Scientist: The target is 8-oxo-dGTP diphosphatase from Gammaproteobacteria: MSILKEIHVAVGVVKRNDTFFICKRSKEQHQGGLWEFPGGKVEPGESVFEALSRELSEEIGIQVHSSTPFMVIQHRYSDKNVRLDVHLVEDFEGEPLGAEGQECTWVSNEKLDEYDFPKANEEILKKLLKC

The starting minibinder is: SPEAAAKLAGLLALLEKHREHAEDILEISAIVFREAEEKGITDRQEIVNDIYNLVYMVFPHSIPNEDLELFLKYLENEEVFEEYDRMVKEWAAQ

A model of the two together, with the target as the first chain:
Amino acid sequence: MSILKEIHVAVGVVKRNDTFFICKRSKEQHQGGLWEFPGGKVEPGESVFEALSRELSEEIGIQVHSSTPFMVIQHRYSDKNVRLDVHLVEDFEGEPLGAEGQECTWVSNEKLDEYDFPKANEEILKKLLKC
Amino acid sequence: SPEAAAKLAGLLALLEKHREHAEDILEISAIVFREAEEKGITDRQEIVNDIYNLVYMVFPHSIPNEDLELFLKYLENEEVFEEYDRMVKEWAAQ
């Protein structure tokens, strides 16, 4: 049995009513113009909730009160794994905005497929579109 | 080639500059290379984009975007890509 080496990522699907908050990569970045969900690495000693609270405050300026597990995505090779814990974030304070200067928007579930996302987000989109 | 050697040195310097994250970057790279092999993906740009997107998801704030863009730019060179692939596989086998 190999010892698993895991990189742990938290991804926040911020939802209000039937809409989702998404942000656009700068056109100056690689794959600029693509949309994404906010998030980042879960650091040692953090829960997924704590990581989301920190990342969402930094990226979109909200205070997260709670989050709900939505799905887990894993990329595994031998003893190596990247784990993405995707949470729904419906209980938050503040109005989401691009706190880092990025363009952001609310998009309805039915219109998610009209936005271009990186390949890494495709599993998340598939599940959201099924709902 | 001398151009590829310089670009590879640049890539290695970026890994050293961000040594606190280098093992995670190598781990992500190993996973993406393996997934590409399993799925029969041979397009180098697609593989490089997959590495970039996972690294970016893990480190959206910890590594300057300029350094990530340089990392990608170095990997666009075929000789650099092949040597990085070899290096990552060697690292992963330890």

Colleague: Every structure and effect on binding here is computed rather than measured.

Scientist: Would D24F be a step backward for this binder?

Colleague: Yes, predicted binding worsens sharply. Asp24, on binder helix 2, lies against target Ile7 and forms a salt bridge with Lys41. Phenylalanine can't be placed reliably, but losing that charge pair is a plausible cost.

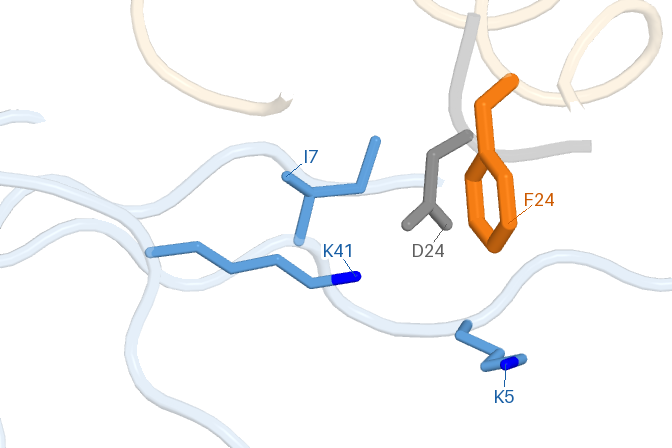
D24F near target Lys5, Ile7 and Lys41, with the old side chain gray, the new one orange and target residues blue. Throughout, dashed lines are the polar contacts of just the one model drawn; some don't hold up in repeat predictions, and the text doesn't count them.

Scientist: What's the binding outcome of D50Y?

Colleague: A predicted reduction. Asp50, on binder helix 3, pairs with target Lys119. The variant's geometry is uncertain, though a neutral tyrosine cannot supply that salt bridge.

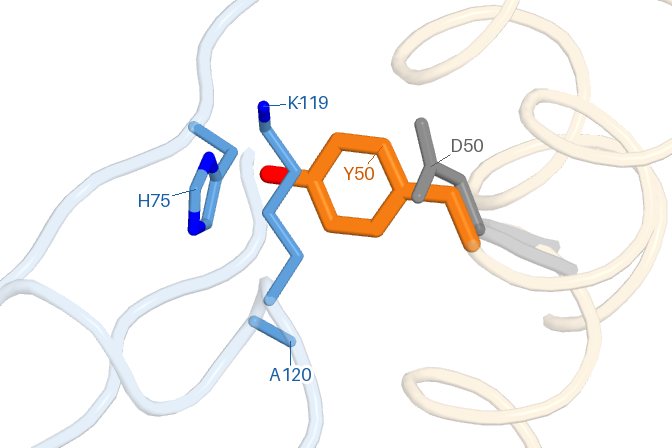
D50Y near target His75, Lys119 and Ala120.

Scientist: Would M57H make the binder better?

Colleague: Probably not; it looks worse in the predictions. Binder Met57 rests on target Leu84. Histidine's placement is unresolved, but a rigid, polar ring may suit that hydrophobic spot less than flexible methionine.

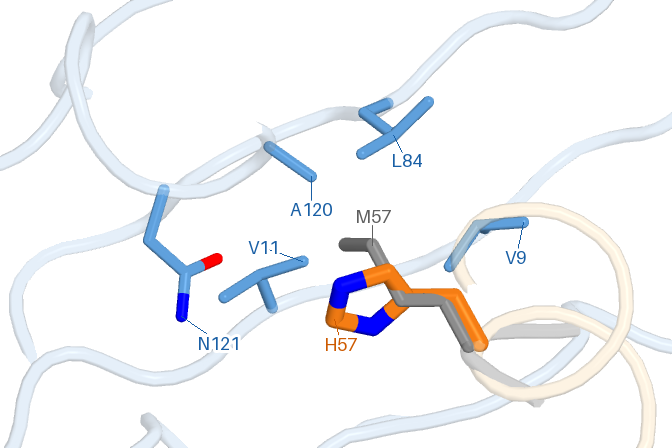
M57H near target Val9, Val11 and Leu84.

Scientist: Does R34Y make this a weaker binder?

Colleague: Not weaker; predicted stronger, in fact, so it becomes the best design so far. Both side chains lean on target Tyr77. Tyrosine may offer that ring a better, uncharged packing surface.

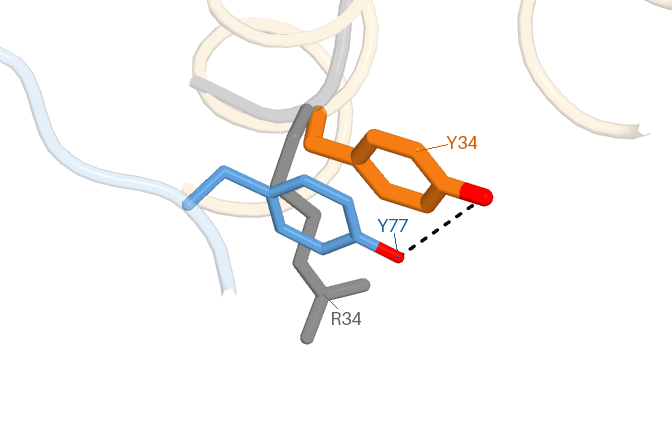
R34Y beside target Tyr77.

Scientist: Do Y56D, M57K and E69H together give a better or a worse binder?

Colleague: A worse one, by prediction. Beforehand, binder Tyr56 touches target Arg25 and hydrogen-bonds to Gln29 and Glu36, binder Met57 meets target Leu84, and binder Glu69 bonds to the target's His30 backbone. The new arrangement is uncertain. Putting charges at two packing positions could hurt, but no single swap can be blamed.

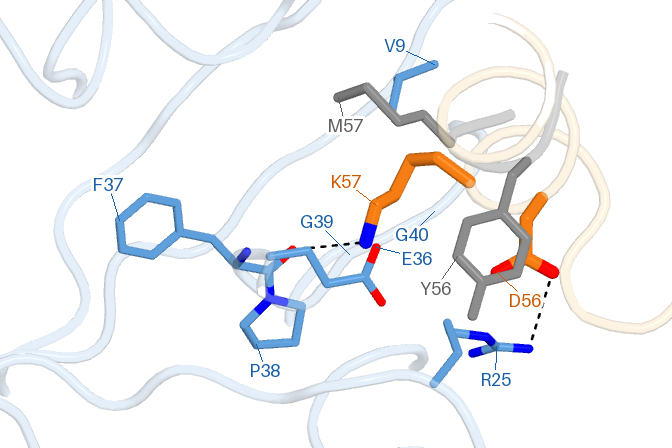
M57K and Y56D near target Val9, Arg25 and Glu36.

Scientist: Would P60K be a step backward?

Colleague: No, a large predicted step forward, and it's kept. Pro60, in a binder loop, simply rests on target Gly40. Lysine hydrogen-bonds to the target's Gly39 backbone and forms a salt bridge with its Glu59. Elsewhere, binder Tyr52 gains a bond to target Gln29. These gains apparently outweigh some lost packing on target Val9 and Gln29.

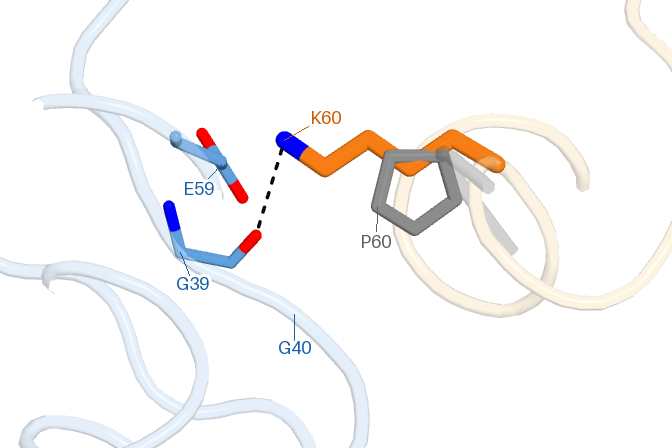
P60K near target Gly39, Gly40 and Glu59.

Scientist: What does E46D do to binding?

Colleague: No meaningful shift is predicted, so Glu46 stays. The shorter aspartate hardly reaches target Lys119, and the salt bridges to it from binder positions 46 and 50 both disappear. The contacts don't explain why that costs so little.

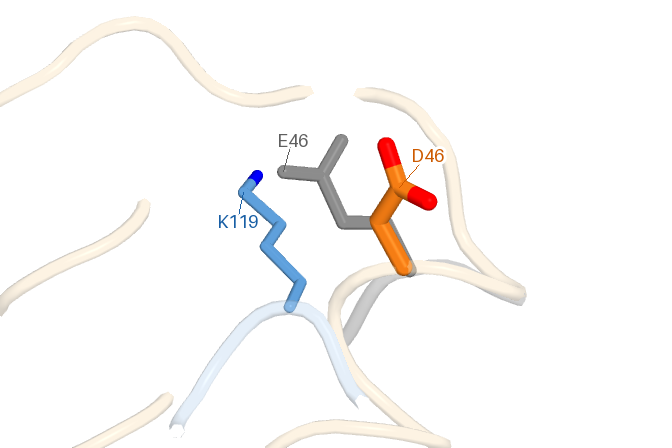
E46D beside target Lys119.

Scientist: Would L72A improve the binder?

Colleague: Probably, yes; it ranks better and is carried forward. On binder helix 4, alanine touches target His30 as leucine does, while binder Asn49 gains contact with target Gln31. Perhaps the smaller side chain lets that target loop settle closer.

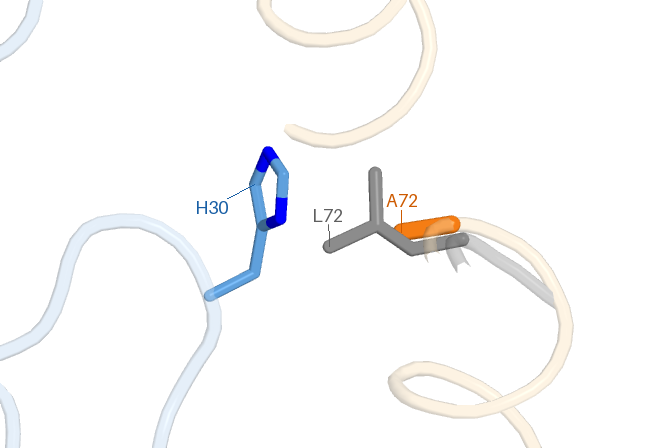
L72A beside target His30.

Scientist: I wonder whether I41V weakens binding.

Colleague: Not weaker, just equivalent in the predictions, so Ile41 stays. This binder loop residue only grazes target Lys119, and valine makes no lasting contact, so there seems little to lose.

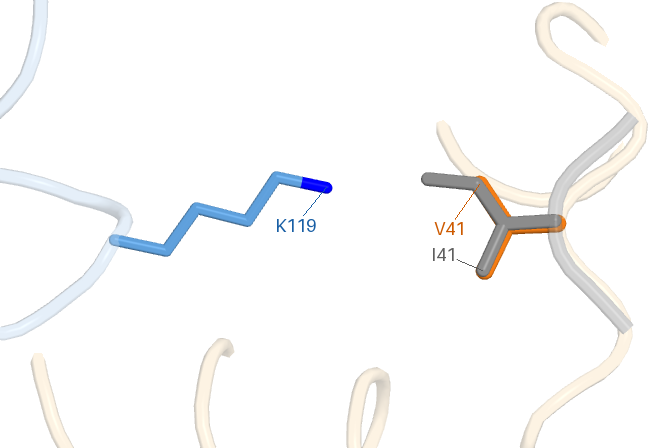
I41V near target Lys119.

Scientist: Is the binder better or worse with K60M?

Colleague: Predicted to be worse. Methionine only brushes target Gly39, giving up the backbone hydrogen bond and the salt bridge to target Glu59. Since it has nearly lysine's length, the charged tip is probably what matters.

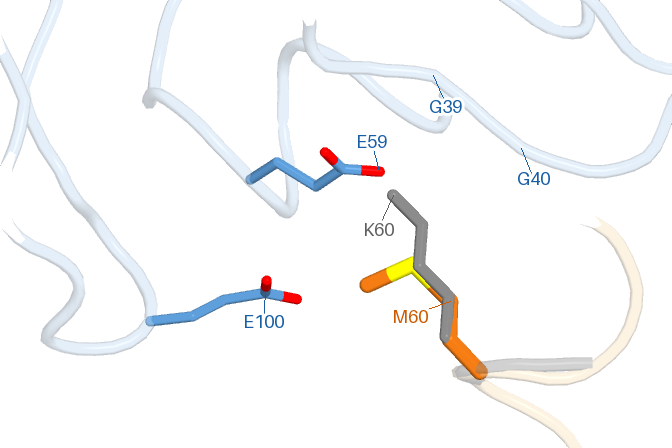
K60M near target Gly39, Gly40, Glu59 and Glu100.

Scientist: Would combining Y34I, Y52T and L54Q set the binder back?

Colleague: Yes, computed binding worsens. Binder Ile34 still meets target Tyr77. Position 52 trades its contacts with target Gln29 and His30 for a hydrogen bond to Gln31, and position 54 comes away from target His75. Binder Asp50 and Tyr56 also lose bonds to target Lys119 and Glu36, respectively. New contacts elsewhere apparently don't compensate, and the swaps' effects can't be separated.

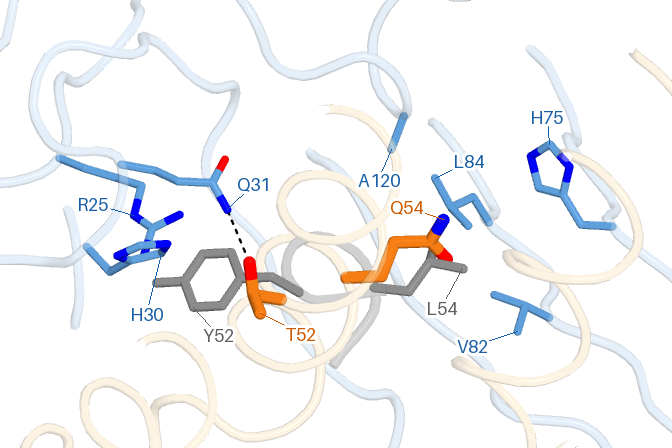
Y52T and L54Q near target His30, Gln31, His75 and Val82.

Scientist: What's the outcome of E35A, E46I and Y52F together?

Colleague: A large reduction in predicted binding. Each removes a polar link to the target: binder Glu35's hydrogen bond to His75, Glu46's salt bridge to Lys119, and Tyr52's hydrogen bond to Gln29. Of the replacements, only phenylalanine stays in contact, against target His30. The losses may add up, but their shares are unknown.

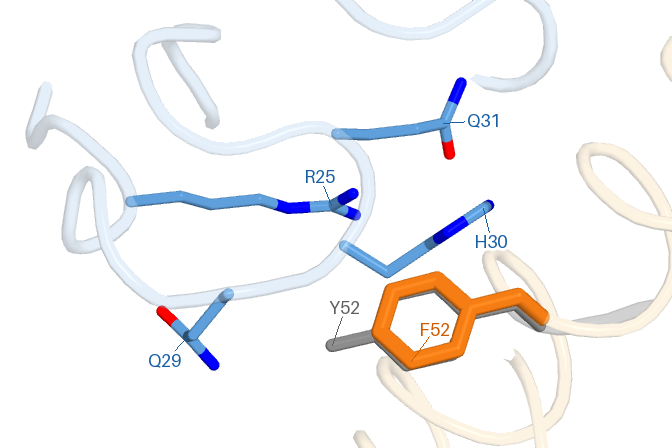
Y52F near target Arg25, Gln29, His30 and Gln31.

Scientist: Would Y34M make the binder better?

Colleague: Probably not; predicted binding looks unchanged, and Tyr34 stays. Methionine also lies against target Tyr77, suggesting that a sizeable uncharged side chain is enough, aromatic or not.

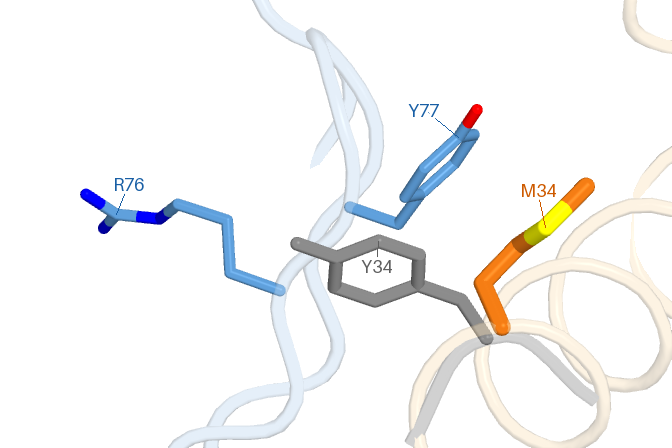
Y34M beside target Arg76 and Tyr77.

Scientist: Can you tell me if H61R makes a weaker binder?

Colleague: Not weaker, just comparable by prediction, so His61 remains. Histidine hydrogen-bonds to target Glu55 and Glu100, while arginine forms salt bridges with both, plus Glu58 and Glu59. However, binder Asp24 loses its bridge to target Lys41, and binder Tyr56 its bond to target Glu36, which may cancel the gain.

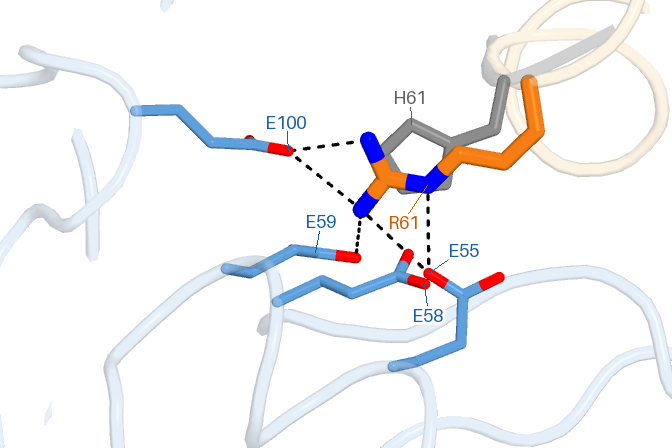
H61R near target Glu55, Glu58, Glu59 and Glu100.

Scientist: Does I31W turn this into a better or a worse binder?

Colleague: A far worse one in the predictions. Binder Ile31 nestles against His75, Lys80 and Asn81 on the target's strands, and tryptophan keeps only His75. Binder Asp50, Leu54 and Tyr56 lose contacts too, as though the bulky ring disturbs the wider fit.

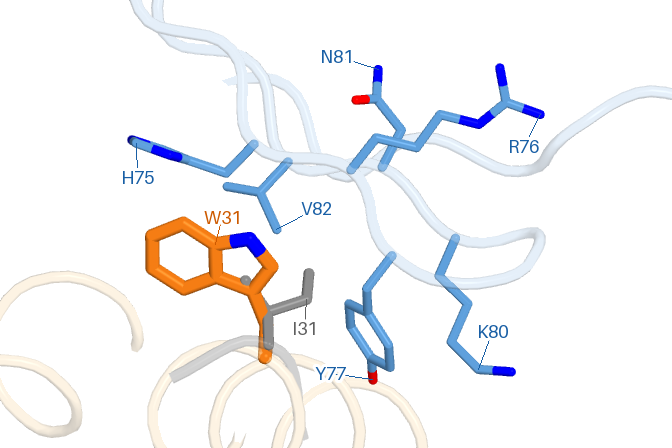
I31W near target His75, Tyr77, Lys80 and Asn81.

Scientist: Would H61G be a step backward?

Colleague: No, the prediction is more like standing still, and His61 stays. Glycine gives up the contacts with target Glu55, Glu59 and Glu100. With histidine, arginine and glycine all comparable, this side chain seems to contribute little overall.

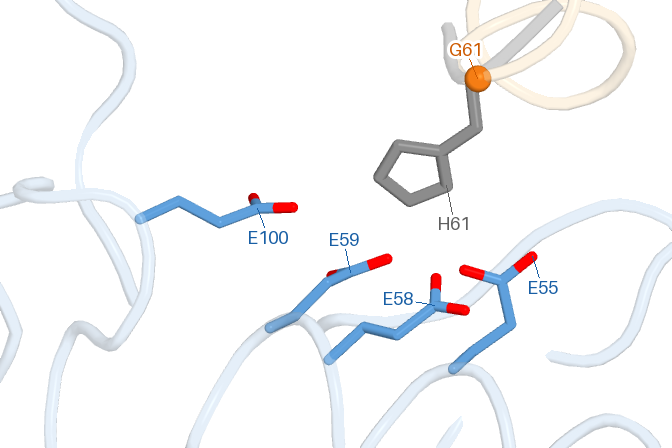
H61G near target Glu55, Glu58, Glu59 and Glu100.

Scientist: What happens to binding with D24E, E27D and E69T?

Colleague: A predicted improvement, and all three join the best design so far. Binder Glu24 keeps target Ile7 and Lys41 but drops a bridge to Lys5. Binder Asp27 now forms salt bridges with target Lys5 and Lys80, leaving Ile7 and the Asn81 backbone. Binder Thr69 packs less but retains the bond to the target's His30 backbone. The rearranged charge pairs may help, though no swap is isolated.

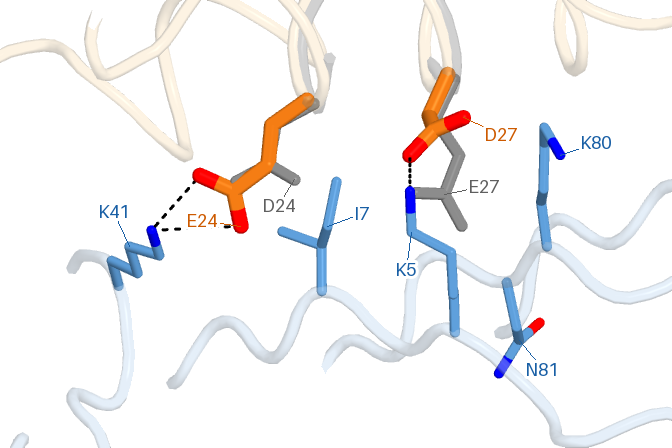
E27D and D24E near target Lys5, Ile7, Lys41 and Lys80.

Scientist: Would E23W improve things?

Colleague: Probably not; computed binding looks the same, so Glu23 stays. It scarcely reaches target Lys5, and tryptophan finds no stable partner, which suggests a peripheral position.

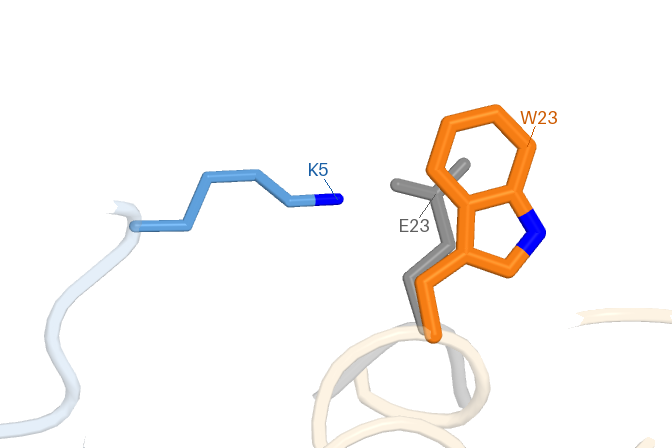
E23W near target Lys5.

Scientist: Do I31M, F59Y and A72K together weaken the binder?

Colleague: Yes, it's predicted to be much weaker. Binder Met31 keeps target His75 and Tyr77 and adds Val82, but loses Arg76, Lys80 and Asn81. Either ring at position 59 only skims target Lys41. Binder Lys72 leaves target His30, as do binder Asn49 and Tyr52. Disruption at either the strands or the His30 loop could be responsible.

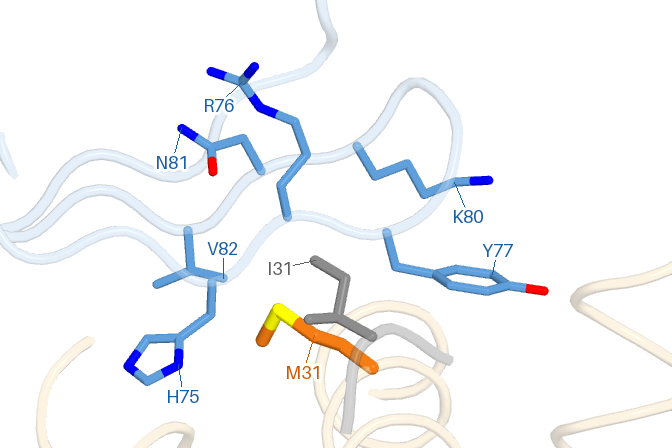
I31M near target His75, Tyr77, Lys80 and Val82.

Scientist: Which design is best overall?

Colleague: The one carrying D24E, E27D, R34Y, P60K, E69T and L72A, predicted to bind far better than the start: SPEAAAKLAGLLALLEKHREHAEEILDISAIVFYEAEEKGITDRQEIVNDIYNLVYMVFKHSIPNEDLTLFAKYLENEEVFEEYDRMVKEWAAQ

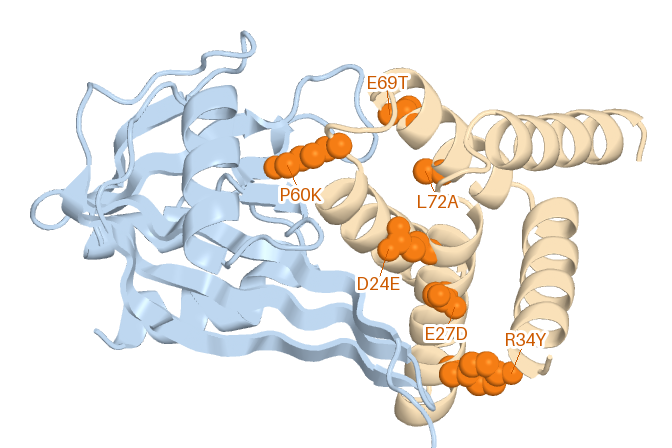
The final complex, with the target pale blue, the binder pale orange and side chains that differ from the start as orange spheres.

Scientist: So what does this target want from a binder?

Colleague: The predictions most clearly favor lysine at binder position 60, reaching target Gly39 and Glu59. They also favor acidic residues at 24 and 27, facing target Lys5, Lys41 and Lys80. Aspartate beats tyrosine at 50, although the bridges to target Lys119 can be lost with little effect.

For packing, they favor isoleucine at 31 against the target's strands, tyrosine or methionine at 34 on its Tyr77, methionine at 57 on its Leu84, and a small alanine at 72 beside its His30. Keeping binder Glu35, Tyr52, Leu54 and Tyr56 looks prudent, though that evidence comes only from combined swaps.

Binder positions 23, 41 and 61 tolerate the replacements tried, and extra salt bridges at 61 bring no predicted gain. The predictions argue against a bulky ring at 24, 31 or 50, histidine at 57, and removing the positive charge at 60.